Side-chain replacements in a minibinder against 8-oxo-dGTP diphosphatase

The binder covers a surface of bacterial 8-oxo-dGTP diphosphatase made of several strands, their neighboring loops and a short stretch of helix. Every structure and outcome here comes from computer prediction, and none has been measured in an assay.

Target sequence: MTTVTAAIIIHKGKVLITRRKLNDKYLPGKWEFPGGKVEQGETPEDCLVREIKEELDLNIKITQFFGESIYEYPFFKIKLLAFLAQPVSGKIKLNDHAEARWVEIKDLNFYDFAPADLPFVEKLLKLTT

Starting binder, 82 residues: NLKVEEVLRKLESMPEFLREMLLGIVSAKFVAAMIEQFDEKKFDEAYEKYAKELKEKGEGHKLPALKKHMNELKELLKKASQ

In silico complex, binder last:
């Protein structure tokens, strides 16, 4: 089982969402919270700071653990850890993504999210009602 | 990462029944973990399970597509995991 992280980056009441571009077509992938696989010798928090810097050129501060989900696929297994975070410095650069967007939390249900992130979308929506 | 993008592109290009049946809707951030955990024996066992399920549901006409796309995915994962 591999641990993967997701960052719920909040700035002025908006959350950062991202999607990847599929090669050879300008067909966007599903929306997701950015993050990545925890490597040997790092904490999930350190992984998330590293991944967001690598992917978006953005420095973040982790503020709170948000939630955990276990996903068992036919030939691999994931523990997904989500953290709330805030931007500290840097300007978003799309090193790996086709698009990054600051959206109102109340509007998240209008975006086609990867299913693994839907529990966190639902949780965010409940907290803002 | 080009290896992650190649696998993700294959997953998104699969027929709908395969995306729903095999992997659900896999997040791009999971693909690196899929590559790290790749085990050919476990992959082949998953393929056989899905083939059996298709036959039991009377959907044997989908078996050629299952075989083709699962083999293509397997080869990508083998290459990426080396």

Each design is made from the parent sequence, meaning the best binder so far. Replacements are always in the binder, and target residues are marked as such.

Q: The first design has V to T at position 26 and F to T at position 30. V26 grazes target Y73 and F76, while F30 nestles among target V4, Y71, Y73, I78, L80 and A116. Is predicted binding preserved, improved, or reduced?

A: Preserved, and the parent sequence stays. The binder shifts, with T26 against target L22 and G29, and T30 against target Y73 and F76. These contacts may offset the lost ring.

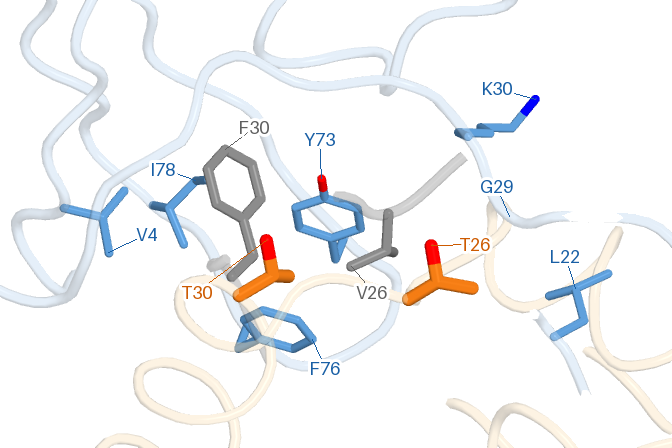
F to T at position 30 and V to T at position 26 near target L22, Y73 and F76, with old side chains gray, new ones orange and target residues blue. Here and below, any dashes link polar atoms that lie close in one sampled model; the text follows the consensus of the predictions, so the two can differ.

Q: Binder L8 rests on target L22, and the binder's own L22 has no steady partner. Is a design with L to Y at position 8 and L to A at position 22 a predicted improvement or a regression?

A: Neither; it performs on par and is not kept. Y8 retains the contact and A22 only brushes target Y73, so the interface changes little.

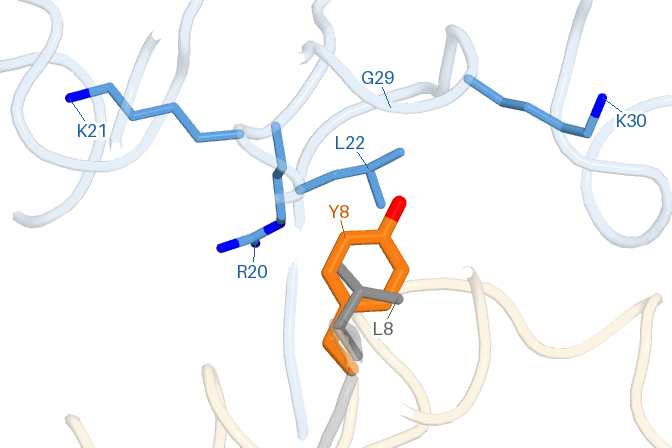
L to Y at position 8, near target R20, K21 and L22.

Q: Does modelled binding survive V to S at position 26 alone, where the loop valine lightly touches target Y73 and F76?

A: Yes, intact, with no change of parent sequence. S26 skims target R20 in a shifted pose. Binder E5 and E12 gain salt bridges to that arginine while F30 leaves target V4 and Y73, perhaps an even trade.

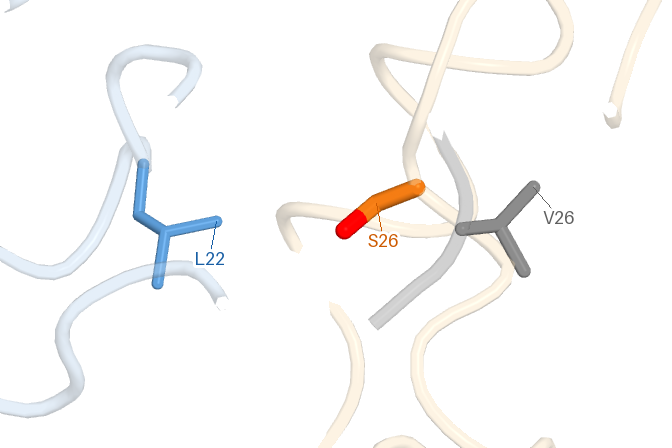
V to S at position 26 near target L22, with the old binder laid onto the new pose.

Q: Binder S27 hydrogen-bonds to target E32, F30 fills a hydrophobic patch, and Q37 hydrogen-bonds to target T2 and the K77 backbone. How is predicted binding affected by S to D at position 27, F to L at position 30 and Q to E at position 37?

A: Negatively. D27 puts a negative charge beside target E32 and D117, L30 reaches only target V4 and I78, and E37 loses the backbone bond. Repulsion is a plausible cause, though no replacement is isolated.

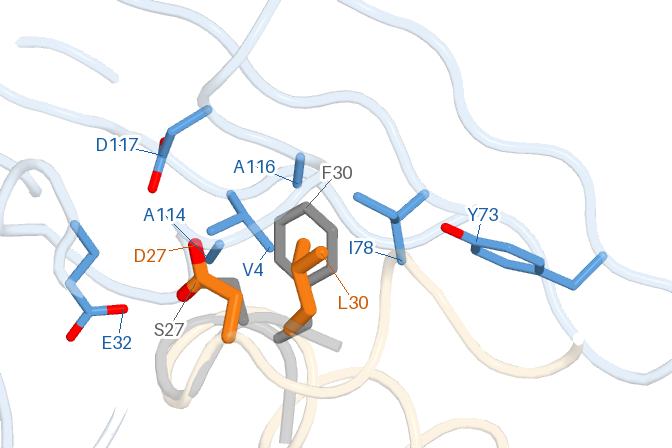
F to L at position 30 and S to D at position 27, near target V4, E32, I78 and D117.

Q: Binder S27 and Q37 make those same hydrogen bonds, and Y50 leans on target P74. Is computed binding preserved, improved, or reduced following S to K at position 27, Q to Y at position 37 and Y to W at position 50?

A: Greatly reduced. The binder cannot be placed reliably, so no new contacts can explain the drop. Larger side chains may fit poorly at the hydrogen-bonding sites.

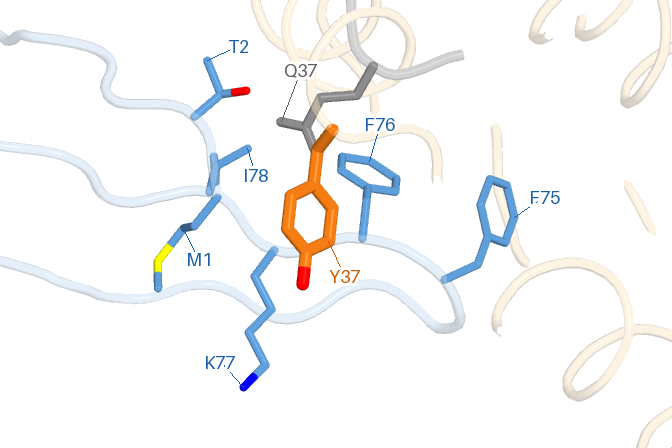
Q to Y at position 37, near target T2, F76 and K77.

Q: This design has F to Q at position 30, F to L at position 43 and L to Q at position 73. F30 occupies the hydrophobic patch, F43 lies against target F75, and L73 grazes that ring. Is an improvement or a regression in binding expected?

A: A large regression, with no dependable pose. Stripping nonpolar surface from several sites at once may be responsible.

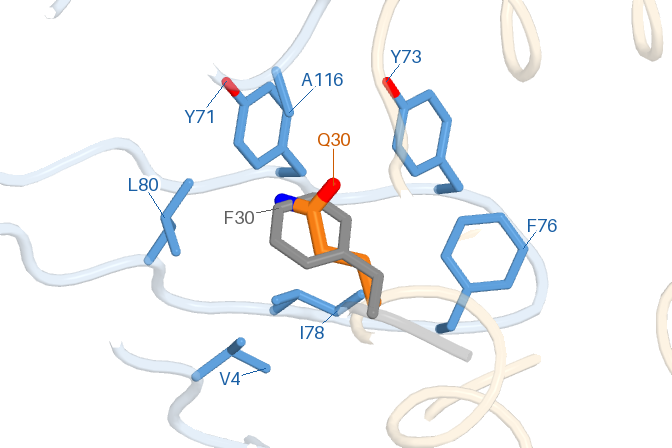
F to Q at position 30, near target V4, Y73, I78 and L80.

Q: Binder E12, in the first helix, lies against target L22. Does predicted binding survive E to A at position 12 intact?

A: Yes, and it improves, making this the parent sequence. A12 meets target L27, and binder Q37 gains target M1. A small nonpolar side chain may sit more easily by these target leucines in this background.

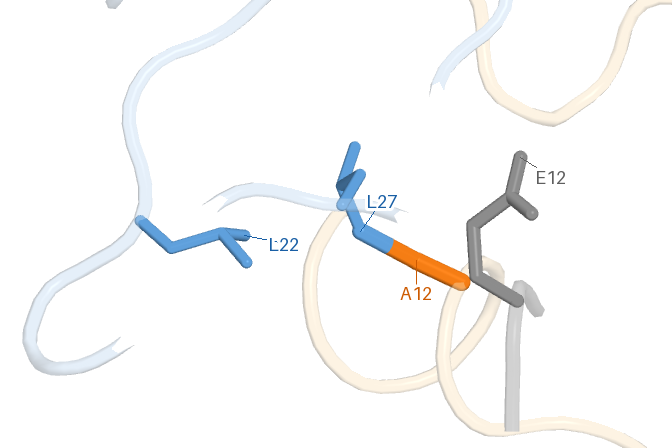
E to A at position 12, near target L22 and L27.

Q: Binder L23 touches target Y73 and makes a backbone hydrogen bond with it, K29 forms salt bridges with target E32 and D117, and F30 fills the hydrophobic patch. How is modelled binding affected by L to G at position 23, K to R at position 29 and F to I at position 30?

A: It isn't, really, and the parent sequence stands. G23 makes only faint contacts, and I30 lies against target Y73 and F76. R29 keeps both salt bridges, suggesting that either positive side chain can serve.

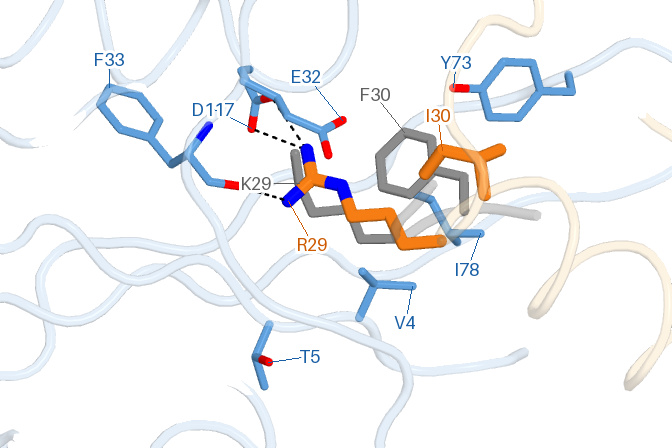
K to R at position 29 and F to I at position 30, near target E32, Y73 and D117.

Q: Is predicted binding preserved, improved, or reduced following L to K at position 23 alone, where leucine has its contact and backbone bond with target Y73?

A: Reduced. K23 still touches target Y73, but the hydrogen bond is gone, which may loosen the binder's loop.

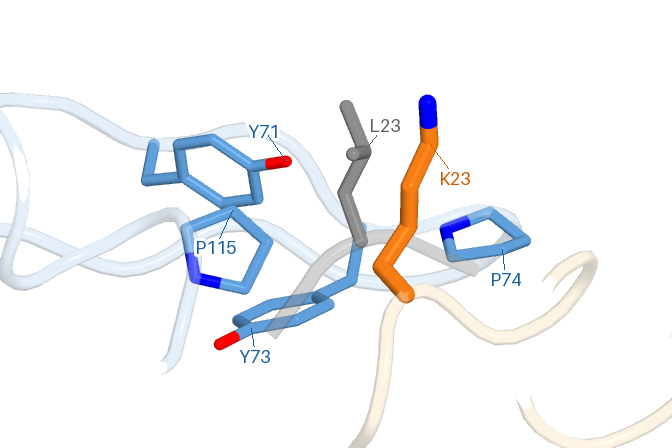
L to K at position 23, near target Y71, Y73 and P74.

Q: Now L to K at position 23 comes with F to I at position 30. Both old residues touch target Y73, and F30 also reaches target V4, I78, L80 and A116. Is this a computed improvement or a regression?

A: An improvement, and both replacements carry forward. K23 lies along target Y71 and Y73 and hydrogen-bonds to the target E72 backbone, while I30 meets target Y73 and F76. Since K23 alone does worse, isoleucine makes the difference here, perhaps by letting the loop settle where lysine finds a partner.

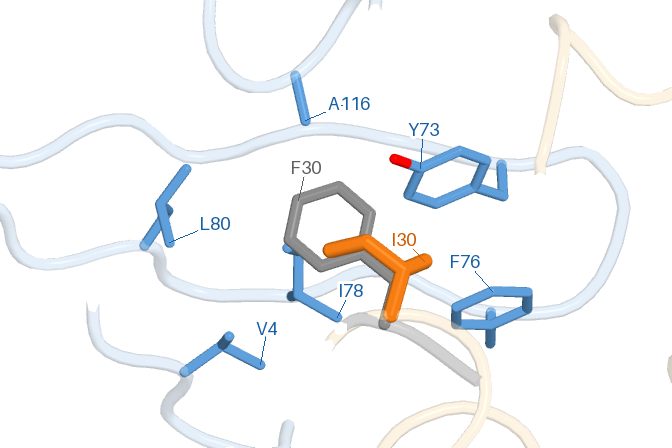
F to I at position 30, near target Y73, F76 and I78.

Q: Binder K23 holds those contacts, and A33 sits against target T2. Does predicted binding survive K to Q at position 23 and A to Q at position 33?

A: No, it weakens sharply. Q23 scarcely reaches target Y73, Q33 presses on target T2, V4 and I78, and binder K29 loses both salt bridges. Added bulk at position 33 may displace the helix, but the two effects cannot be separated.

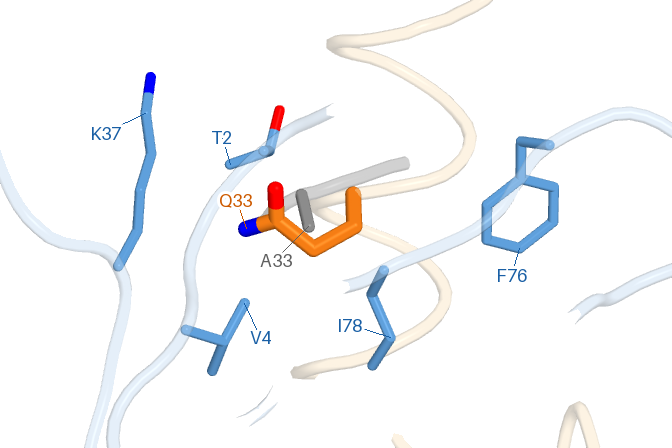
A to Q at position 33, near target T2, V4 and I78.

Q: Binder K23 bonds to the target E72 backbone, while K29 pairs with target E32 and D117 and bonds to the target F33 backbone. How is computed binding affected by K to L at position 23 and K to G at position 29?

A: Very negatively. Both new residues make only glancing contacts, and binder S27 loses its bond to target E32. Glycine offers the acidic site no charge, which probably contributes alongside the loss at position 23.

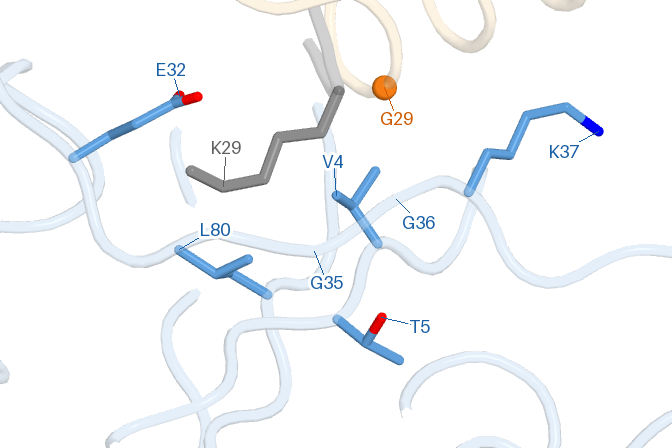
K to G at position 29, near target V4, E32 and G35.

Q: Binder L22 skims target Y73, P74 and F75, and M34 rests on target F75 and F76. Is modelled binding preserved, improved, or reduced following L to Y at position 22 and M to L at position 34?

A: Greatly reduced. Y22 finds no stable partner, although L34 keeps both phenylalanines. Binder K23 loses target E72 and Y73, and binder Y50 loses target P74, so the damage may be indirect.

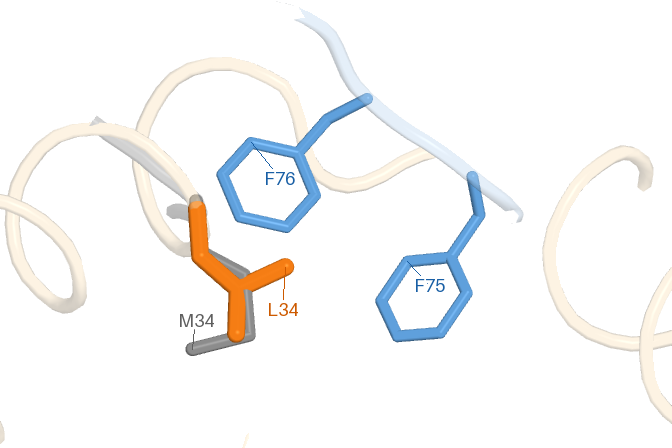
M to L at position 34, near target F75 and F76.

Q: Binder N1 has no steady contact, L8 grazes target L22, and V26 lies against target L22 and K30. Do N to Q at position 1, L to Q at position 8 and V to S at position 26 give a predicted improvement or a regression?

A: Neither, and they are not kept. Q1 stays free, while Q8 and S26 brush the target around R20. Binder K23 loses its bond to target E72, so that bond alone seems dispensable.

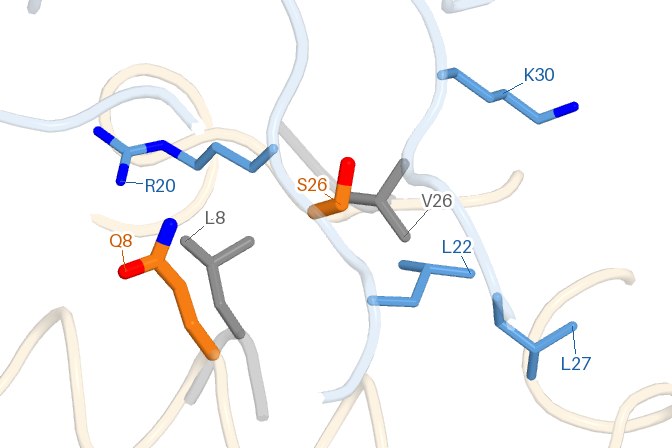
V to S at position 26 and L to Q at position 8, near target R20, L22 and K30.

Q: Binder A12 touches target L27, V26 touches target L22 and K30, and M34 touches target F75 and F76. Does expected binding survive A to E at position 12, V to S at position 26 and M to A at position 34?

A: Yes, and it improves, giving a new parent sequence. E12 returns to target L22, S26 meets target K30 and A114, and A34 keeps target F76. New hydrogen bonds join binder R9 to the target L22 backbone and the binder A28 backbone to target E32. Smaller side chains at 26 and 34 may allow closer seating, but no single replacement can take the credit.

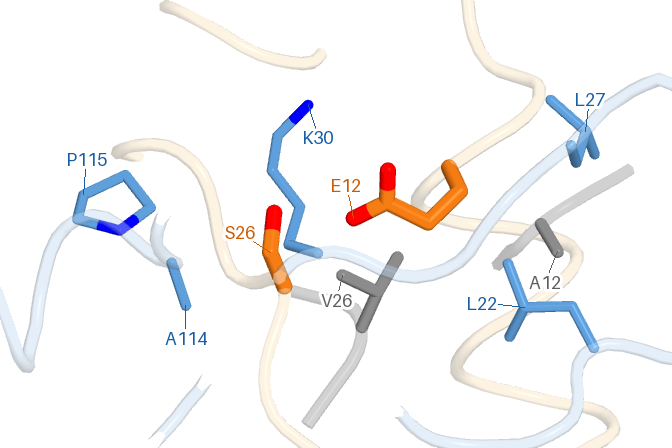
V to S at position 26 and A to E at position 12, near target L22, K30 and A114.

Q: Binder L8 now rests against target R20 and L22. How is predicted binding affected by L to K at position 8?

A: Very negatively. K8 only grazes target D96, binder R9 loses its hydrogen bond, and S26 loses its contacts. Tyrosine and glutamine are tolerated here in earlier combinations, so positive charge near target R20 is a likelier problem than the loss of leucine itself.

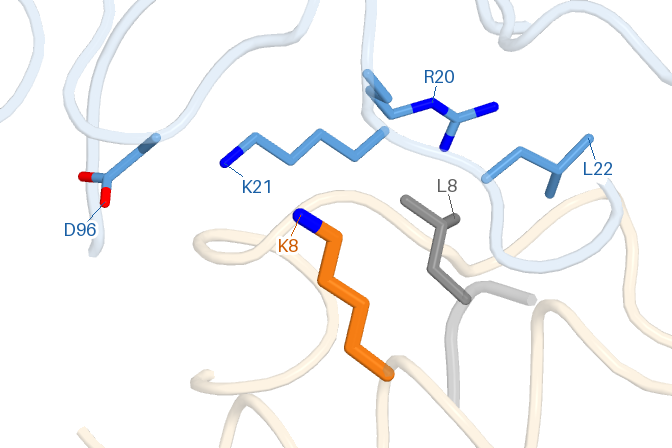
L to K at position 8, near target R20, L22 and D96.

The best design overall is predicted to bind far better than the start. It differs by L to K at position 23, V to S at position 26, F to I at position 30 and M to A at position 34.

Its sequence: NLKVEEVLRKLESMPEFLREMLKGISSAKIVAAAIEQFDEKKFDEAYEKYAKELKEKGEGHKLPALKKHMNELKELLKKASQ

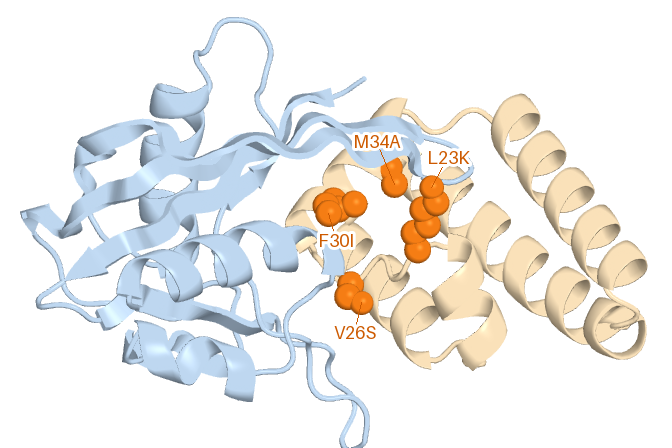
The whole final complex, with the target pale blue, the binder pale orange and side chains that differ from the start as orange spheres.

The predictions favor a positive side chain at binder position 29, facing target E32 and D117, with a small neutral hydrogen-bonding residue at 27. They favor a hydrophobic residue at 30 against target Y73 and F76, best as isoleucine paired with lysine at 23. The best design also has small residues at 26, 33 and 34, glutamine at 37 bonding to target T2 and K77, leucine at 8, and aromatic residues at 43 and 50 over target F75 and P74. The preference at position 12 appears to depend on the rest of the sequence.

The predictions disfavor lysine at 8, and lysine at 23 while phenylalanine remains at 30. On the weaker evidence of combined replacements, they also argue against charge at 27, glycine at 29, bulk at 33, and tyrosine at 22 together with leucine at 34.